# Substitutions at an antibody interface with a Duganella DUF1493 protein

Target, a DUF1493 family protein from an unclassified Duganella: MKNYIWNELENFVRKEVGVFPAKILKRDTSLEDDLDVTGDDSDIFMEKFFGHFQVNVGDFDIDRYFSGEGGGLLGMLTKAILLKNAGKPNKIPLTLGMLEKAIVLKIWDTKQIESGI

Starting antibody Fv: VH: EVQLQESGPSLVKPSQTLSLTCSVTGDSVSSDNWSWIRKFPGNKLEYMGYIISTGSTGYHPSLKSRISITRDTSKNQYYLQLNSVTTEDTATYYCARHNFDYWGQGTSVTVSS VL: DIVLTQSPATLSVTPGDSVSLSCRASQSVMRLLHWYQQKSHESPRLLIKYASTLESGIPSRFSGSGSGTDFTLSINSVETEDFGMYFCQQAFKFPQTFGGGTKLEIK

The site had three parts. Light-chain CDR-L1 and CDR-L2 lay against a target helix carrying D43, E47, F50 and G51, CDR-L3 met the loop around V57 to D59, and the heavy chain mainly covered L105 to Q112.

All structures and binding effects here came from computation, not measurement. Numbering is sequential along each chain, and antibody residues are labelled heavy-chain or light-chain. Each mutant was built on and compared with the template, the best design at that point.

## 1. Light-chain K93Y and F94L

Light-chain K93Y with F94L underperformed badly in silico. Light-chain F94 had rested on target G58 and D59, while K93 only grazed target D63. The mutant could not be placed reliably, so blaming the loss of the aromatic ring is only an inference.

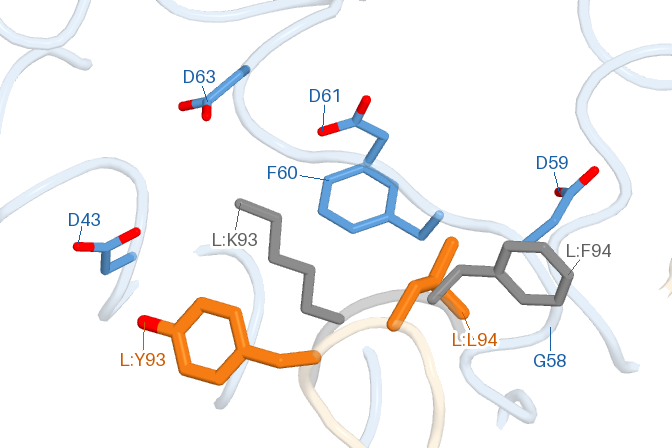
Light-chain F94L and K93Y near target G58, D59 and D63, with old side chains gray, new ones orange and target residues blue. Here and below, any dashes link polar atoms that lie close in one sampled model; only those that persist from model to model count as bonds in the text.

## 2. Heavy-chain I52N and light-chain M30Y

Pairing heavy-chain I52N with light-chain M30Y underperformed in silico. Heavy-chain I52 had fitted against target L105, I107, D109 and Q112, whereas asparagine offered only a hydrogen bond to D109. Light-chain Y30 kept methionine's contacts and added a hydrogen bond to target D43, which made the lost hydrophobic packing on the heavy-chain side the likelier cost.

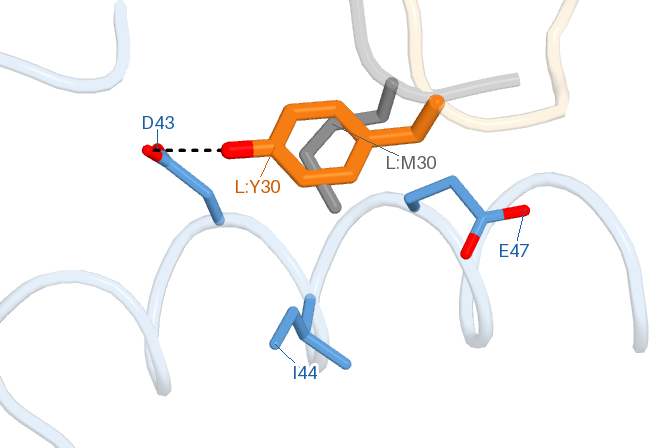
Light-chain M30Y beside target D43, I44 and E47.

## 3. Heavy-chain Y50I and I52A

In silico, heavy-chain Y50I plus I52A underperformed by a wide margin. Heavy-chain Y50 had covered target G58, I107 and D109 and hydrogen-bonded to D109. No dependable complex emerged, but shrinking two neighbouring side chains plausibly left target I107 poorly covered.

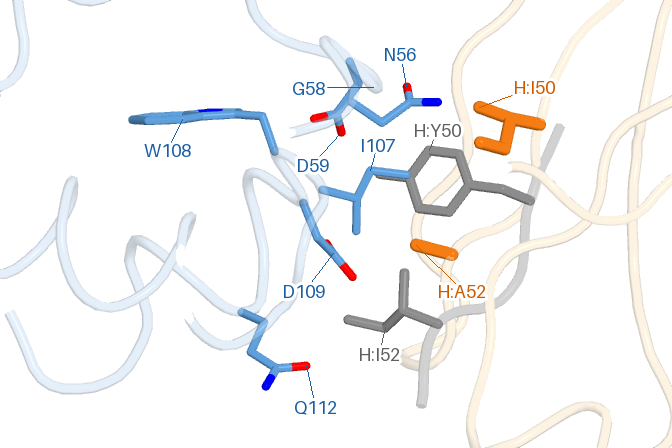
Heavy-chain Y50I and I52A with target G58, I107, D109 and Q112.

## 4. Light-chain L32P and F92W

Light-chain L32P with F92W outperformed the starting design in silico and became the template. Light-chain F92 had hardly reached the target, but tryptophan lay across D43, M46, E47 and F50 of its helix. Light-chain P32 kept target E47 and gave up F50, and light-chain Q96 lost its packing against target V57. The larger ring probably outweighed those losses, although neither substitution was tested alone.

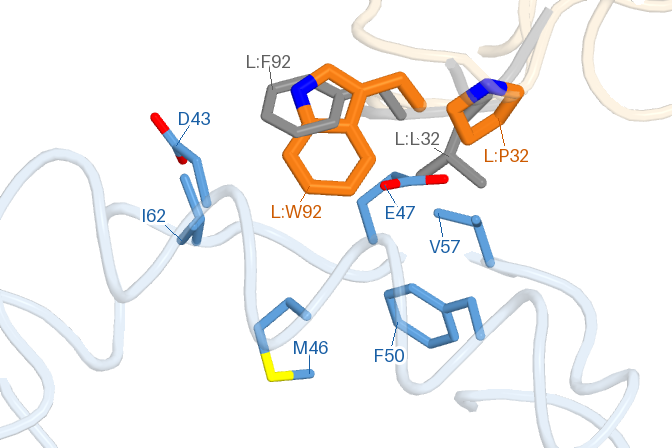
Light-chain F92W and L32P with target D43, M46, E47 and F50.

## 5. Heavy-chain S56G, light-chain Y50H and Q96M

The mutant combining heavy-chain S56G with light-chain Y50H and Q96M underperformed in silico. Each substitution removed a hydrogen bond, respectively to target D109, the F50 backbone and the G58 backbone. The backbone of heavy-chain T57 also lost its bond to target K111. Any of these polar losses could have contributed.

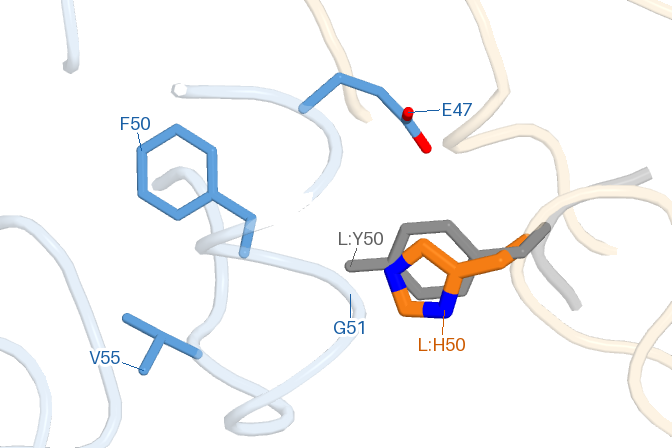
Light-chain Y50H near target F50 and G51.

## 6. Heavy-chain Y50E and N99H, light-chain Y50F

Heavy-chain Y50E and N99H, together with light-chain Y50F, underperformed severely in silico. The new contacts were too uncertain to read. Glutamate would have put a negative charge beside target D109 in place of a hydrogen-bonding ring, making it the main suspect. Light-chain F50 lacked tyrosine's hydroxyl, and heavy-chain N99 had only brushed target N56.

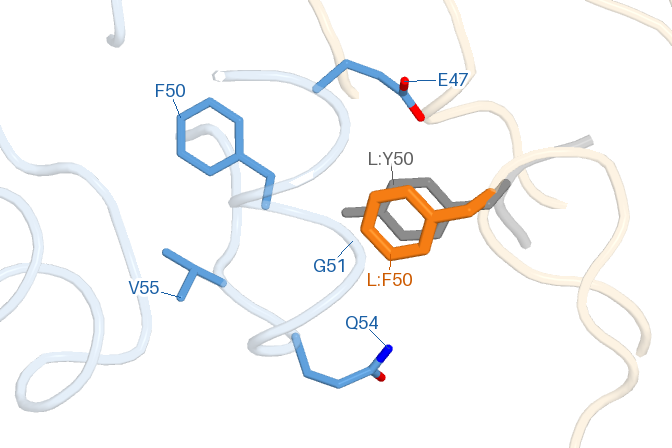
Light-chain Y50F with target F50, G51 and Q54.

## 7. Light-chain R31N and Y50I

With light-chain R31N and Y50I, the design underperformed in silico. Light-chain N31 stayed against target E47 and added a hydrogen bond to it. Isoleucine, however, lost tyrosine's bond to the target F50 backbone and scarcely reached G51, and heavy-chain T57 again let go of target K111. The new bond apparently did not compensate.

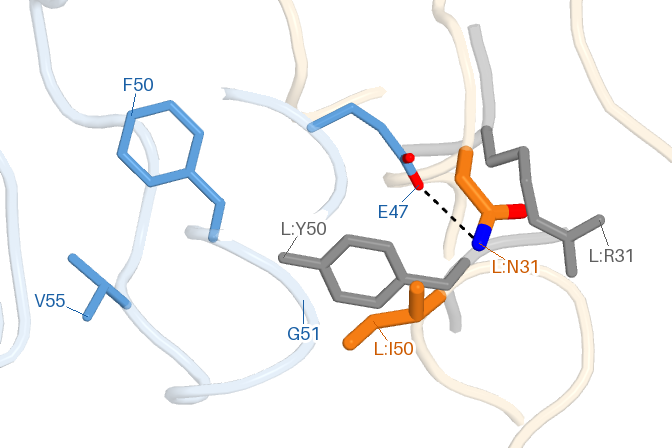
Light-chain Y50I and R31N beside target E47, F50 and G51.

## 8. Heavy-chain Y50G and light-chain Q96L

Heavy-chain Y50G with light-chain Q96L greatly underperformed in silico. Glycine deleted the ring that met target I107 and D109, and leucine could not reproduce glutamine's hydrogen bond to the target G58 backbone. Both losses probably mattered, though there was no trustworthy pose to inspect.

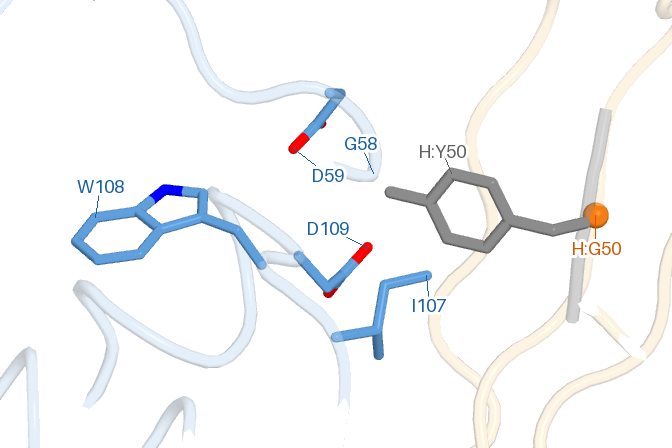
Heavy-chain Y50G, laid onto the template's pose, with target G58, I107 and D109.

## 9. Heavy-chain I52L and H98L

The double leucine mutant, heavy-chain I52L and H98L, underperformed in silico. Heavy-chain L52 kept target I107 and D109 but lost L105 and Q112, suggesting that branching mattered as well as hydrophobicity. Heavy-chain L98 traded a backbone hydrogen bond to target N56 for packing against N56 and I107. Elsewhere, heavy-chain N99 gained a bond to target N56, while light-chain Y50 lost its bond to the helix.

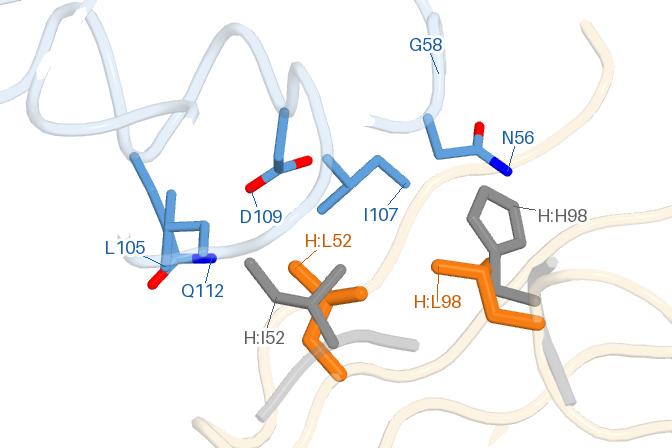
Heavy-chain I52L and H98L with target N56, L105, I107 and D109.

## 10. Heavy-chain I52V and T54S, light-chain Y50H

Heavy-chain I52V and T54S plus light-chain Y50H underperformed heavily in silico. Valine no longer reached target L105 or Q112, and serine kept the hydrogen bond to Q112 without threonine's packing. Light-chain H50 lost the bond to the target F50 backbone and only skimmed G51. Several modest reductions in size seem to have added up.

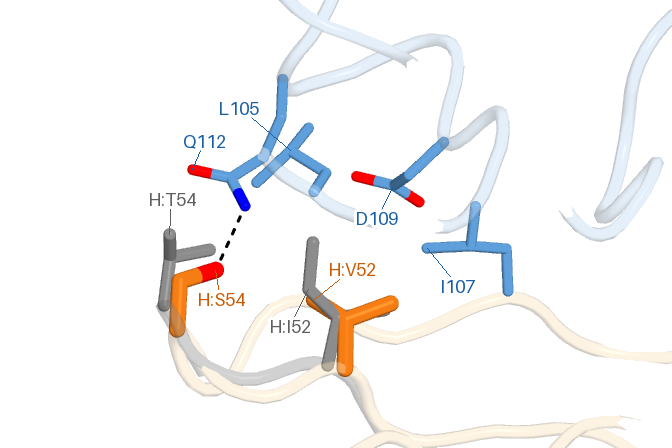
Heavy-chain I52V and T54S near target L105, I107, D109 and Q112.

## 11. Heavy-chain S31V and N33D

In silico, heavy-chain S31V with N33D underperformed drastically. Heavy-chain S31 had been marginal to the interface, and valine made no lasting contact. Heavy-chain N33 had hydrogen-bonded to the target L105 backbone, and aspartate lost that bond, probably because a carboxylate cannot donate one as an amide does. Heavy-chain I52 and T54 also lost some packing, and light-chain Y50 lost its hydrogen bond.

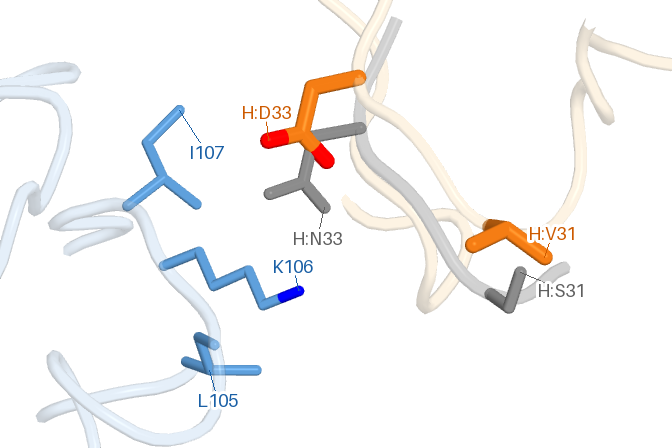
Heavy-chain N33D and S31V beside target L105, K106 and I107.

## 12. Heavy-chain I52F and light-chain W92H

The heavy-chain I52F, light-chain W92H mutant underperformed by a long way in silico. The antibody shifted on the target, with phenylalanine reaching target G58 and D59 instead of L105 and Q112. Heavy-chain N33 and Y50 lost their hydrogen bonds, and histidine touched only target I62 in place of tryptophan's broad helix contact. Extra bulk on one side, reduced coverage on the other, or both could have caused the move.

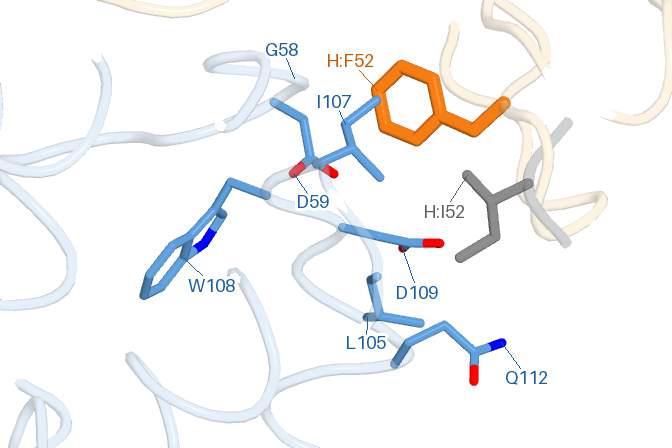
Heavy-chain I52F with target G58, D59, L105, I107 and D109.

## 13. Heavy-chain S53P and light-chain Y50R

Heavy-chain S53P and light-chain Y50R together underperformed in silico. Arginine stayed against target G51 and exchanged the F50 backbone bond for a salt bridge with E47. Proline lost serine's faint touch on target L105 and may have altered CDR-H2, since heavy-chain I52 also came off that residue. Adding a complementary charge was not enough here.

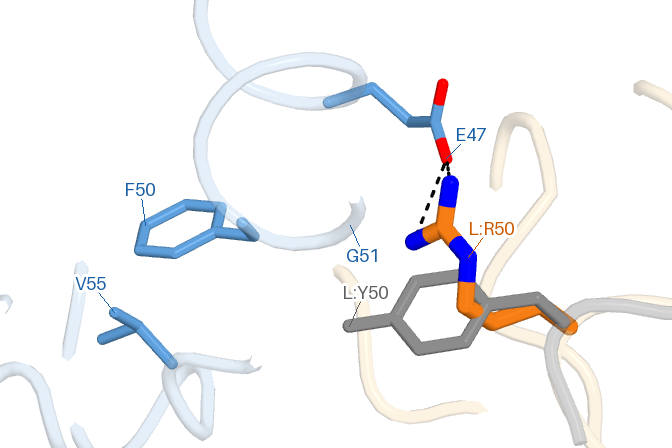
Light-chain Y50R near target E47, F50 and G51.

## 14. Heavy-chain Y50H, light-chain W92R and F94H

Combining heavy-chain Y50H with light-chain W92R and F94H underperformed sharply in silico. Both histidines stayed engaged: heavy-chain H50 kept the bond to target D109, and light-chain H94 bonded to the target G58 backbone. Arginine replaced tryptophan's whole footprint with a salt bridge to target D43, so lost coverage of hydrophobic M46 and F50 was a likely cause.

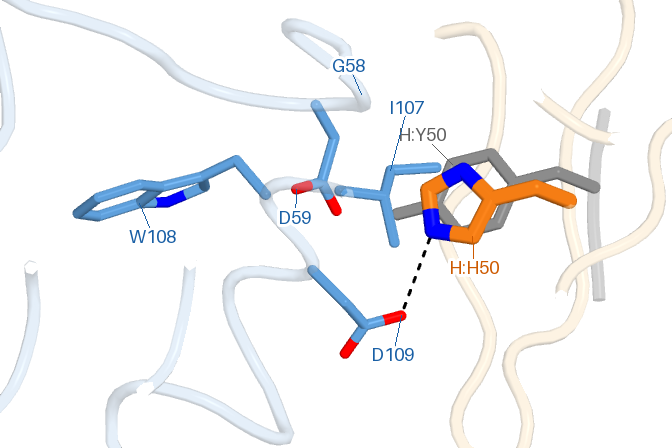
Heavy-chain Y50H with target G58, D59, I107 and D109.

## 15. Heavy-chain S56A and light-chain W92F

Heavy-chain S56A with the light-chain reversion W92F underperformed in silico. Phenylalanine reached only target D43, consistent with this position favoring the larger ring. Alanine touched target Q112 but could not hydrogen-bond to D109. Heavy-chain T54 and T57 and light-chain Y50 also lost contacts, so the cost could not be assigned to ring size alone.

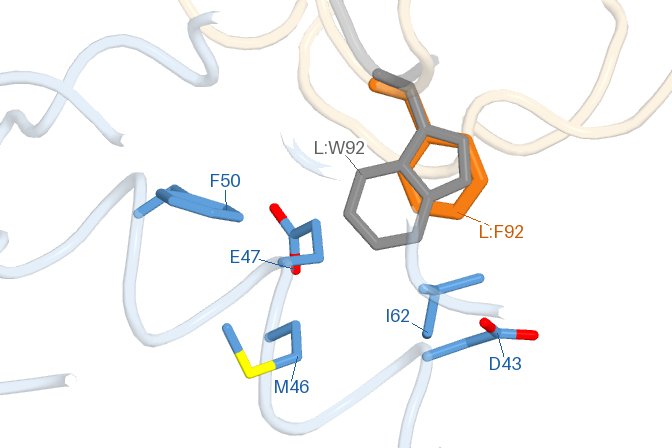
Light-chain W92F beside target D43, M46, E47 and F50.

## 16. Light-chain P32L and A91E

Light-chain P32L with A91E outperformed the template in silico, and both substitutions were carried forward. Alanine had barely reached target V57, whereas glutamate lay along N56 and V57, hydrogen-bonding to N56 and the V57 backbone. The restored leucine met target F50 where proline had met E47. Light-chain R31 gained a backbone bond to target E47, and light-chain W92 added target I62.

The hydrogen bonds from heavy-chain T57 and light-chain Y50 disappeared, which suggests that neither was essential and cautions against blaming earlier results on them.

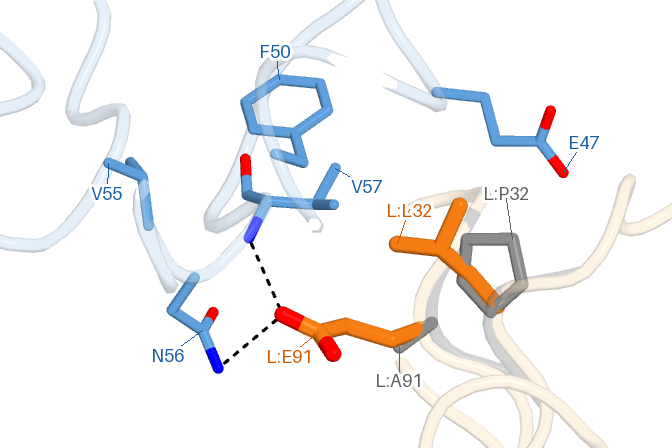
Light-chain A91E and P32L with target E47, F50, N56 and V57.

## 17. Heavy-chain D32Y and T54A, light-chain L32Y

Heavy-chain D32Y and T54A with light-chain L32Y underperformed the new template by a large margin in silico. Light-chain Y32 added packing and bonded to the backbone of target E47 and G51, but light-chain Y50, E91 and W92 all lost contacts, perhaps through crowding. Heavy-chain A54 gave up the hydrogen bond to target Q112, and heavy-chain Y32 lost aspartate's slight contact with target K106.

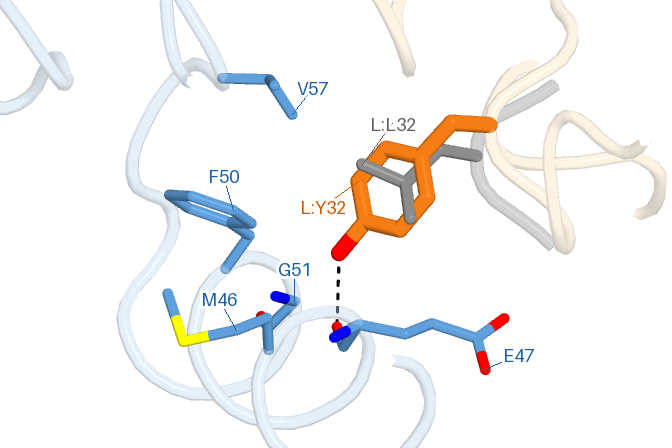
Light-chain L32Y near target E47, F50, G51 and V57.

## 18. Heavy-chain G58N and H98N, light-chain M30L

In silico, heavy-chain G58N and H98N plus light-chain M30L outperformed the template and replaced it. Heavy-chain N58 hydrogen-bonded to target D59, where glycine had made no stable contact. Heavy-chain N98 gave up histidine's packing but still bonded to target N56 and added the K106 backbone. Light-chain L30 kept target D43 and E47 while losing I44.

Nearby, heavy-chain N99 gained a bond to the target Q54 backbone, light-chain E91 lost its bond to target N56, and light-chain W92 exchanged target D43 and E47 for F60. The new polar contacts plausibly helped, but no substitution was isolated.

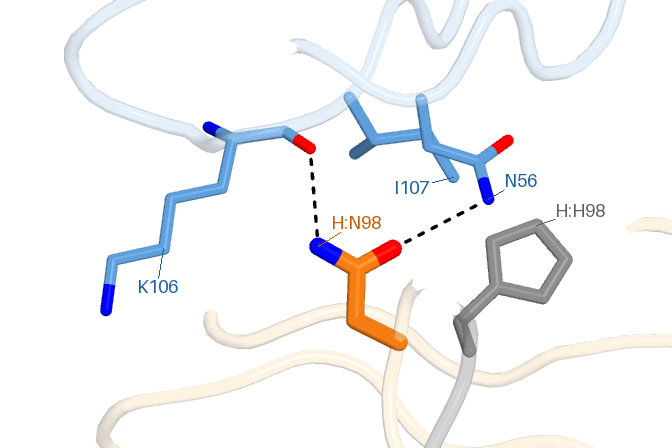
Heavy-chain H98N with target N56, K106 and I107.

## The resulting design

Mutant 18 was the best overall: VH: EVQLQESGPSLVKPSQTLSLTCSVTGDSVSSDNWSWIRKFPGNKLEYMGYIISTGSTNYHPSLKSRISITRDTSKNQYYLQLNSVTTEDTATYYCARNNFDYWGQGTSVTVSS VL: DIVLTQSPATLSVTPGDSVSLSCRASQSVLRLLHWYQQKSHESPRLLIKYASTLESGIPSRFSGSGSGTDFTLSINSVETEDFGMYFCQQEWKFPQTFGGGTKLEIK

It carried heavy-chain G58N and H98N and light-chain M30L, A91E and F92W, with light-chain position 32 back at leucine. It far outperformed the starting Fv in silico, and its interface was predicted with confidence.

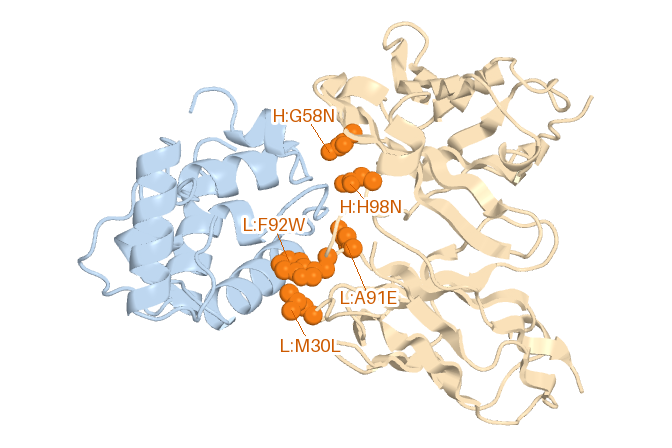
The whole final complex, with the target pale blue, the antibody pale orange and side chains that differ from the start as orange spheres.

## What this target wants from a binder

Every mutant changed several residues, so preferences at single positions are inferences. On the light-chain side, the predictions favored a large aromatic, W92, against target F50, F60 and I62, with leucines at light-chain 30 and 32 and tyrosine at light-chain 50.

Along the target loop from Q54 to D59, they favored polar side chains able to hydrogen-bond to backbone or side-chain groups: light-chain E91 and Q96, and heavy-chain N58, N98 and N99. Light-chain F94 supplied a ring against target D59.

Around target I107 and D109, they favored heavy-chain Y50 for combined packing and hydrogen bonding, with the branched, hydrophobic heavy-chain I52 beside it. Small polar residues surrounded that pair, with heavy-chain N33, T54 and S56 bonding to the target L105 backbone, Q112 and D109 respectively.

The predictions argued against replacing either chain's Y50, reshaping heavy-chain I52, placing acids at heavy-chain 33 or 50, and putting tyrosine at light-chain 32. Although the target helix was acidic, they also disfavored both mutants that traded an aromatic ring there for an arginine salt bridge.